# Side-chain changes in a minibinder against arsenate reductase

The target was a bacterial arsenate reductase.

Target sequence: MAATLYGFRSCDMVRNAIKWLDANGVAYTFFDYRKDALDPAVVDDWFARADWELVFNRNSTTFKELPEQQKVGIDAQRAKQMMLAETNLIKRPVLDTGDQLLLGFKAANWATALGK

Starting binder sequence: SKRAAKIELDIAKYVAKMEKKGRGKFAYVMSSFYLEDLIKAEKDPKDKQVFQNGLATYQALAKAAQ

Structure prediction before any mutation:
Amino acid sequence: MAATLYGFRSCDMVRNAIKWLDANGVAYTFFDYRKDALDPAVVDDWFARADWELVFNRNSTTFKELPEQQKVGIDAQRAKQMMLAETNLIKRPVLDTGDQLLLGFKAANWATALGK
Amino acid sequence: SKRAAKIELDIAKYVAKMEKKGRGKFAYVMSSFYLEDLIKAEKDPKDKQVFQNGLATYQALAKAAQ
């Protein structure tokens, strides 16, 4: 199997990840979660394989602009619903190789993980 | 009560602002979470009912916005 890269093409980190994958001969399918709704089951899978806080993008302006009362008490289930309602709250890119789930693009980390 | 009414008004103001930005669904979800927490903490049955009515409203709006 081919890896699946999740994100959206206007994001610099996603574009850099695509360039790196192409340059290193890594086969992948691109899933644009701004064009097609992310399946809730995919989010469940990510949360089973990684700490949900690493997938949930607290650094986004969307999160930072929330009223302070609404930033309290966020658990995995609430984070999932927030991500499905607002794609800015999803970490980007996410690369699922089948065996590994890589969160955010860093060329050195991906080279190590993928044996490049 | 006056306190519960103020909270409901503040939620409505937030929701209206977010709807103008095209982010109504997210605002409904977030307002539902906040109302759930208010209901859990509220001891006055009348205020709890006010929050429960609000919760039902925003949950319905979130479902309709899918």
């Amino acid at each position: 199997m081919a890896a699946t890269l999740y994100g959206f093409r206007s994001c610099d980190m996603v574009r850099n990840a695509i360039k790196w994958l192409d340059a290193n001969g890594v086969a992948y399918t691109f899933f644009d979660y701004r064009k097609d709704a992310l399946d809730p089951a995919v989010v469940d899978d990510w949360f089973a394989r990684a700490d949900w806080e690493l997938v949930f993008n607290r650094n986004s302006t969307t999160f930072k602009e929330l009223p302070e009362q609404q930033k309290v008490g966020i658990d995995a289930q609430r984070a999932k619903q927030m991500m499905l309602a607002e794609t800015n709250l999803i970490k980007r890119p996410v690369l699922d190789t089948g065996d590994q789930l890589l969160l955010g693009f860093k060329a050195a980390n991906w080279a190590t993980a993928l044996g490049k | 009560s006056k306190r519960a009414a103020k909270i409901e008004l503040d939620i409505a103001k937030y929701v209206a602002k977010m709807e103008k930005k095209g982010r109504g669904k997210f605002a409904y979800v977030m307002s539902s979470f906040y109302l759930e927490d208010l209901i859990k903490a509220e001891k006055d049955p009348k205020d709890k009912q006010v929050f429960q009515n609000g919760l039902a409203t925003y949950q319905a709006l979130a479902k309709a916005a899918q």

Every structure and outcome here reflects a computer prediction of the interface, not a laboratory measurement.

## 1. K25L

Lys25, on the binder's second helix, rested against target Ala85. K25L was evaluated for its effect on binding, and the prediction was favorable. Leu25 touched the same alanine, whose methyl group probably suited a nonpolar neighbor better than a charged one. This mutant became the baseline, the design against which new mutations were made and judged.

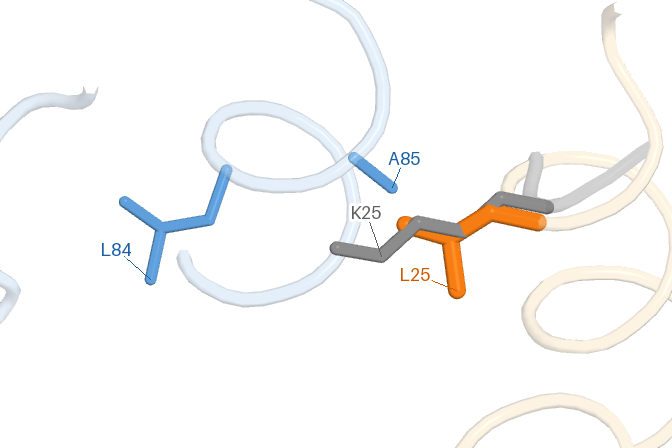
K25L beside target Leu84 and Ala85, with the old side chain in gray, the new one in orange and target residues in blue. In every panel, a dashed line is a polar contact in that particular model; the description keeps to bonds found in a majority of the models.

## 2. F26Y

Phe26, also on the binder's second helix, sat among target Thr62, Leu66, Met82, Glu86 and Leu89. Swapping in F26Y was predicted to leave a weaker binder. Tyr26 kept those neighbors, although binder Tyr14 lost touch with target Gln70. The added hydroxyl may have been awkward to accommodate in this largely nonpolar pocket. Phe26 stayed.

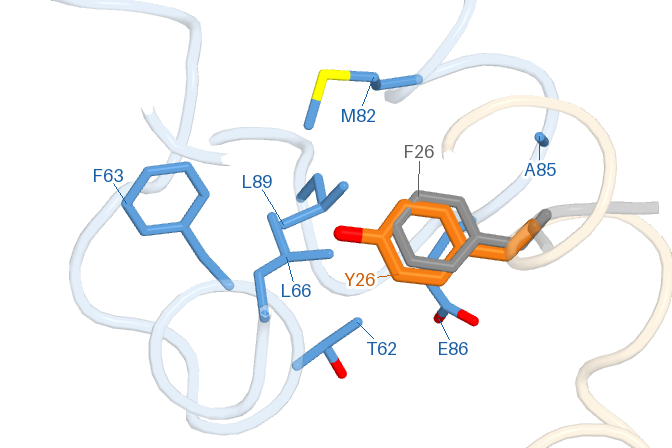
F26Y among target Thr62, Leu66, Met82, Glu86 and Leu89.

## 3. F26K

F26K put a flexible, charged chain in place of the ring that lay against target Leu66, Met82 and Leu89. In models of the complex, this mutant bound about as favorably as the baseline. The binder shifted, and Lys26 formed a salt bridge with target Glu65 while still touching Glu86. That charge pair, with new contacts from the binder's first helix, plausibly offset the loss of the ring. The mutation was not kept.

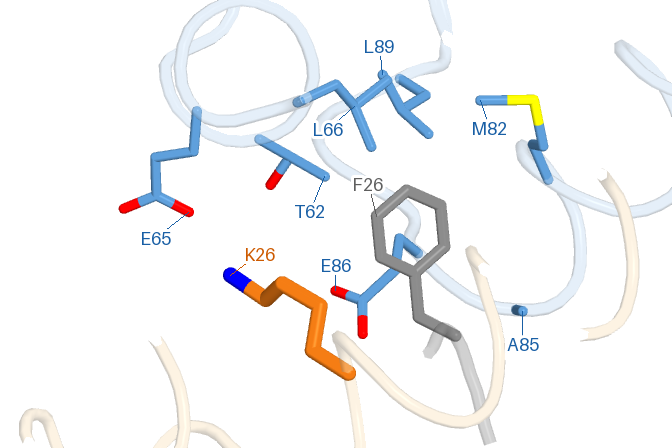
F26K with target Glu65, Leu66, Met82, Glu86 and Leu89.

## 4. D37W

Asp37, farther along the binder's second helix, formed a salt bridge with target Arg78. The D37W mutant was predicted to bind worse. Trp37 lay against target Arg78 and Gly73 and hydrogen-bonded to the glycine's backbone, while the binder moved and its Phe26 parted from target Met82. The new contacts apparently did not repay the lost charge pair, and Asp37 remained.

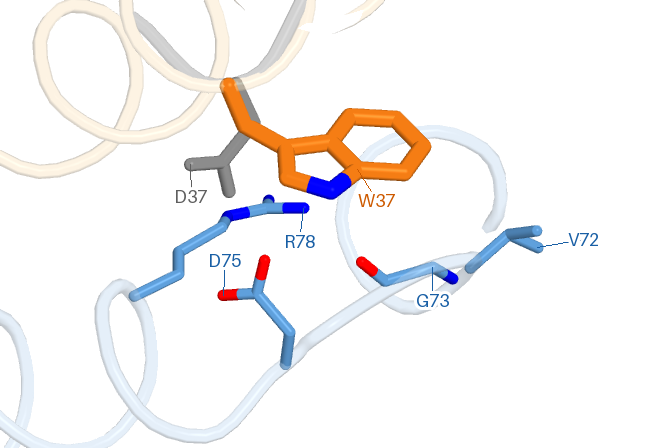
D37W near target Val72, Gly73, Asp75 and Arg78, with the old binder laid onto the new pose.

## 5. M30L

Met30, on the binder's second helix, touched target Leu66, Gln70 and Met82. Following M30L, the binder was expected to hold the target about as tightly as before. Leu30 lost Leu66 but kept the other neighbors, and its backbone hydrogen-bonded to Gln70. One nonpolar chain seemed to stand in adequately for another, and the baseline was unchanged.

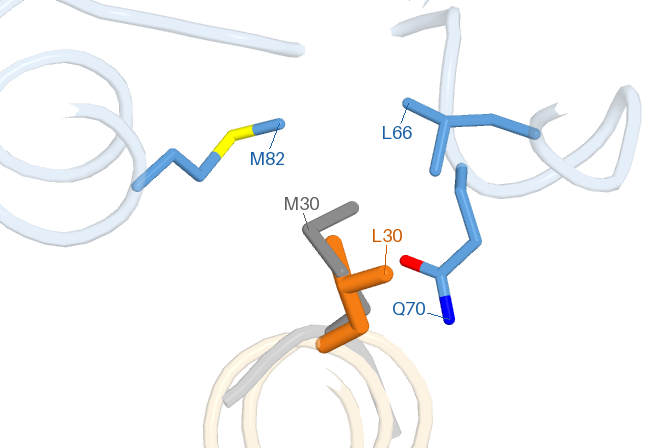
M30L with target Leu66, Gln70 and Met82.

## 6. F26N

F26N replaced the binder's ring in the pocket lined by target Leu66, Met82 and Leu89 with a small amide. Its computed effect on binding was strongly unfavorable. The binder shifted, leaving Asn26 with only a hydrogen bond to the backbone of target Ala85. Asparagine presumably offered neither phenylalanine's nonpolar bulk nor lysine's compensating reach and charge. Phe26 was retained.

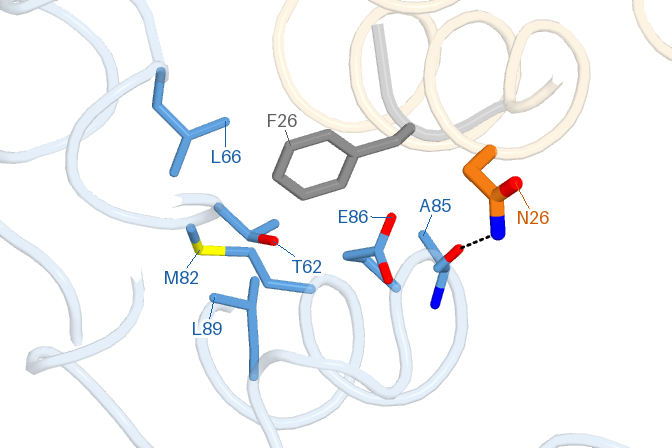
F26N among target Thr62, Leu66, Met82, Ala85, Glu86 and Leu89.

## 7. F33I

Phe33, on the binder's second helix, lay against target Arg78, Gln81 and Met82, and its backbone hydrogen-bonded to Arg78. Swapping in F33I was predicted to leave a much weaker binder. Ile33 kept these neighbors but lost the hydrogen bond, and binder Phe26 separated from target Leu66. A branched chain probably could not reproduce the ring's broad, flat surface. The mutation was dropped.

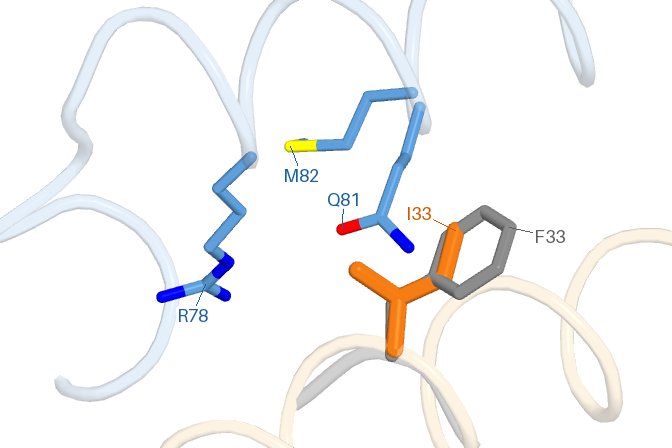
F33I beside target Arg78, Gln81 and Met82, with the old binder laid onto the new pose.

## 8. R23K

In the baseline, Arg23, early in the binder's second helix, formed a salt bridge with target Glu86. In the modelled complex, the R23K mutant bound more favorably. Lys23 gave up that bridge and hydrogen-bonded to target Thr62, while binder Tyr34 replaced Tyr14 against target Gln70. The slimmer side chain may have fitted better, but the contacts did not clearly explain the gain. The baseline became K25L+R23K.

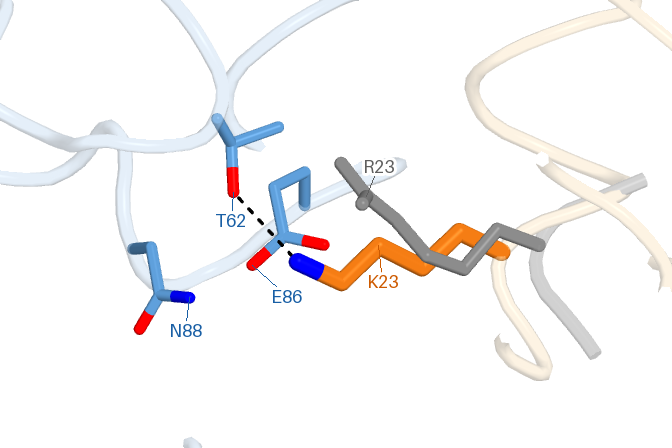
R23K near target Thr62, Glu86 and Asn88.

## 9. F33I with Lys23 present

F33I was made on the updated baseline, where binder Phe33 still met target Arg78, Gln81 and Met82. The mutant was predicted to bind far worse. Ile33 lost Met82 and the backbone hydrogen bond, and binder Glu36 lost its salt bridge to Arg78. A large penalty on both backgrounds suggested that the ring itself mattered, and it stayed.

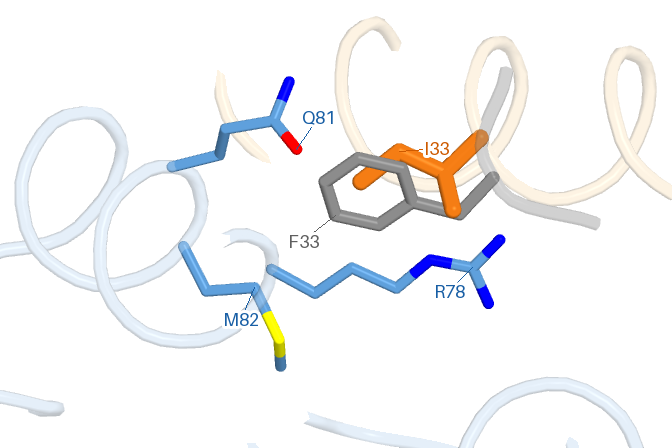
F33I with target Arg78, Gln81 and Met82.

## 10. F33E

F33E exchanged the binder's ring beside target Arg78, Gln81 and Met82 for an acid. Following this mutation, the binder was expected to hold the target far less tightly. Glu33 made only a salt bridge with Arg78, while binder Glu36 lost its own. The mutant seemingly traded one charge pair for another and sacrificed the ring's packing, so it was set aside.

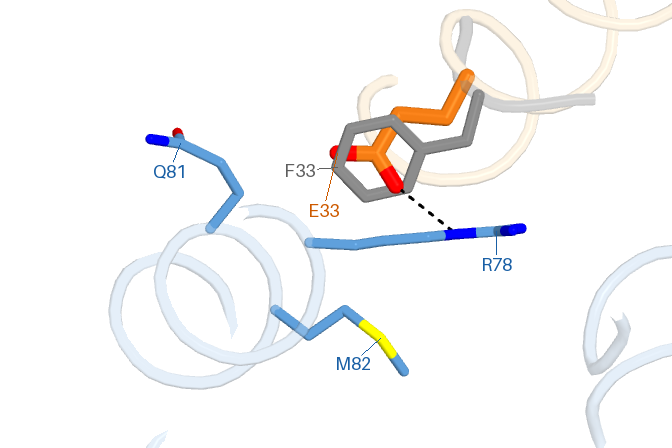
F33E beside target Arg78, Gln81 and Met82.

## 11. F33Q

F33Q placed a neutral amide where binder Phe33 had covered the same target patch. The prediction for binding was strongly unfavorable. Gln33 kept the backbone hydrogen bond to target Arg78 and added a bond to that residue's backbone, but no longer touched Gln81 or Met82. Hydrogen bonding apparently could not replace the aromatic surface, and the baseline stood.

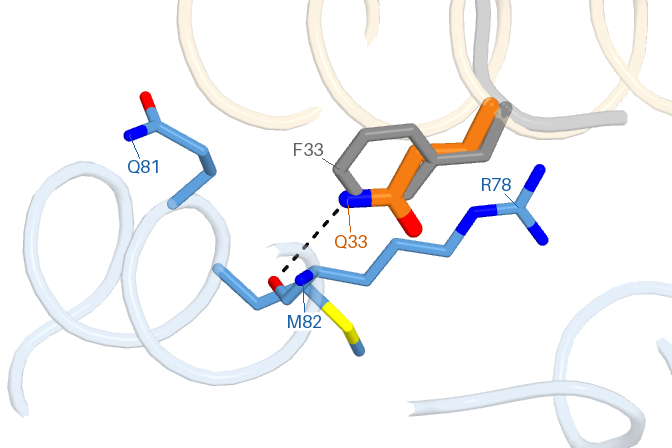
F33Q near target Arg78, Gln81 and Met82.

## 12. F33T

F33T substituted a short, branched alcohol for the binder's ring spanning target Arg78, Gln81 and Met82. The swap was predicted to leave a far weaker binder. Thr33 reached only Arg78, and binder Glu36 lost its salt bridge. Like the other replacements here, threonine probably covered the patch too poorly. Phe33 was kept.

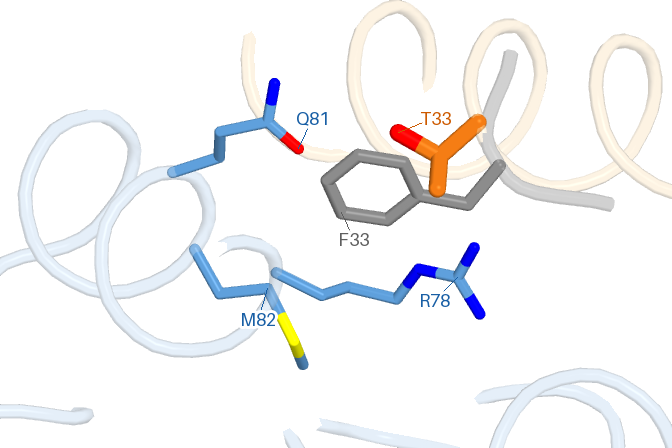
F33T with target Arg78, Gln81 and Met82.

## 13. E36R

Glu36, on the binder's second helix, formed a salt bridge with target Arg78, and E36R reversed its charge. In models of the complex, the mutant bound about as favorably as the baseline. Arg36 found no lasting partner on the target. The bridge seemed dispensable, perhaps because binder Asp37 still paired with Arg78. The mutation was not carried forward.

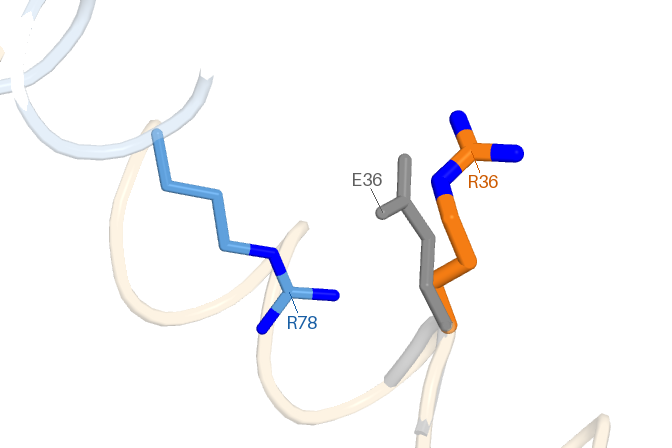
E36R beside target Arg78.

## 14. M30T

Binder Met30 lay against target Leu66, Gln70 and Met82. The M30T mutant was predicted to bind better. Thr30 still touched Leu66 and Met82 and hydrogen-bonded to Gln70, while binder Tyr14 gained contact with target Leu66 and Gln70, and binder Val29 with target Gln81. Unlike leucine, threonine offered both a methyl and a hydroxyl, which probably suited this partly polar surface. The baseline became K25L+R23K+M30T.

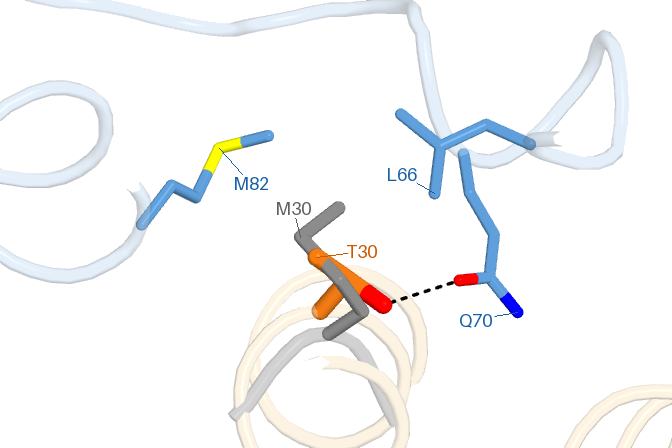
M30T among target Leu66, Gln70 and Met82.

## 15. Y14F

Tyr14, on the binder's first helix, now rested against target Leu66, Pro67 and Gln70. Following Y14F, the binder was expected to hold the target about as tightly as the baseline did. Phe14 kept the same neighbors, suggesting that the hydroxyl contributed little. Tyr14 stayed.

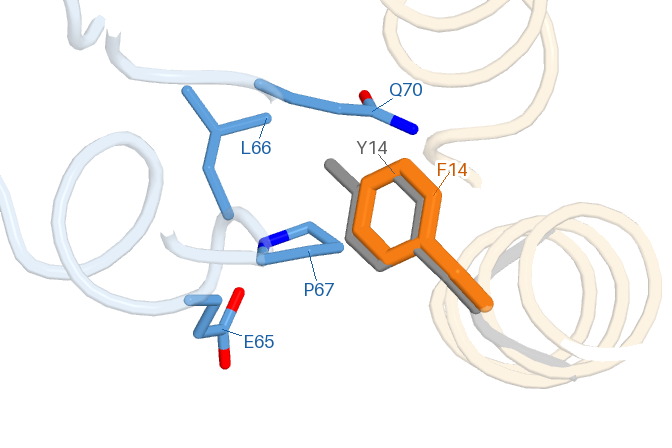
Y14F near target Glu65, Leu66, Pro67 and Gln70.

## 16. D37W with Lys23 and Thr30 present

Binder Asp37 still formed its salt bridge with target Arg78 when D37W was evaluated on this baseline. The predicted effect on binding was strongly unfavorable. Trp37 touched only target Val72, and binder Phe33 lost its backbone hydrogen bond to Arg78. Losing the charge pair was again a likely cause, though tryptophan's bulk may also have contributed. Asp37 was retained.

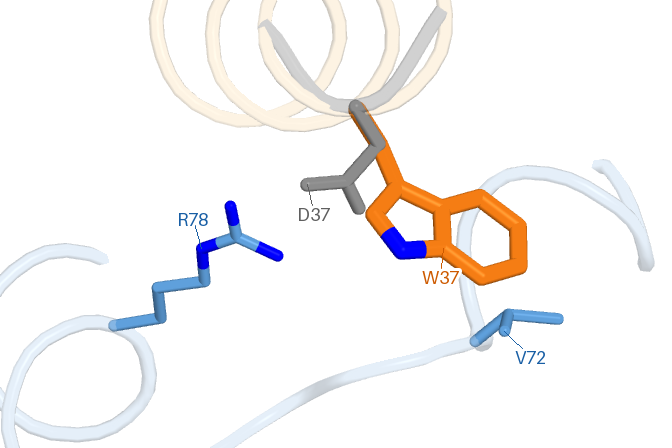
D37W beside target Val72 and Arg78.

## 17. Y14N

Y14N removed the binder's ring that lay against target Leu66, Pro67 and Gln70. The swap was predicted to leave an about equally good binder. Asn14 touched only Pro67, and binder Ser31 lost a hydrogen bond to target Gln70, while binder Phe33 regained contact with target Met82. The ring at position 14 appeared to matter little, and the baseline was unchanged.

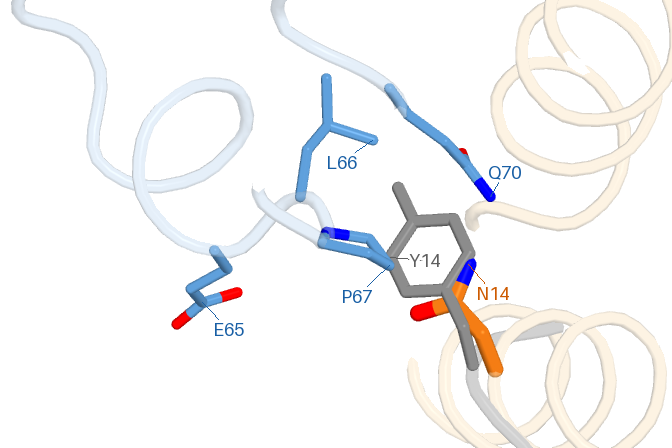
Y14N with target Glu65, Leu66, Pro67 and Gln70.

## The best design and what the predictions favored

The best design was mutant 14, K25L+R23K+M30T. Its predicted binding was far better than that of the starting binder, and its interface was modelled with confidence.

Final binder sequence: SKRAAKIELDIAKYVAKMEKKGKGLFAYVTSSFYLEDLIKAEKDPKDKQVFQNGLATYQALAKAAQ

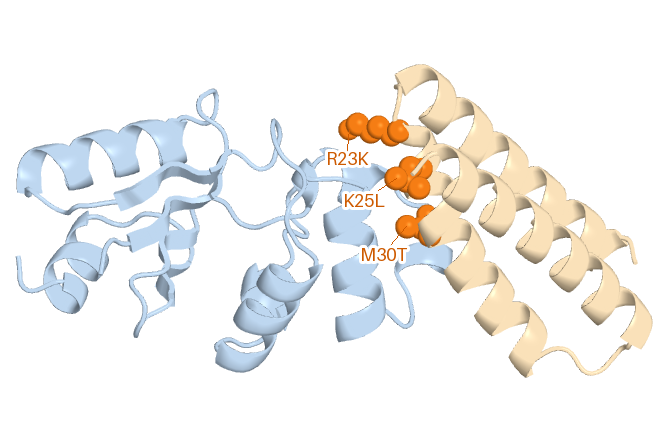
The final complex, with the target in pale blue, the binder in pale orange and side chains that differ from the start as orange spheres.

The predictions favored an interface carried by the binder's second helix. Position 33 called for phenylalanine against target Arg78 and Gln81, since the branched, acidic and amide replacements all did far worse. Position 37 favored aspartate paired with the same arginine over bulky tryptophan. Phenylalanine suited position 26, in the pocket formed by target Leu66, Met82 and Leu89. Lysine roughly matched it in a shifted pose, but tyrosine and especially asparagine were choices to avoid.

Around these anchors, the predictions preferred nonpolar leucine at binder position 25 against target Ala85, lysine at 23 near target Thr62, and small, hydrogen-bonding threonine at 30 beside target Gln70. Binder positions 14 and 36 tolerated the changes tried, so they offered more freedom than Phe33 and Asp37, where every replacement weakened predicted binding.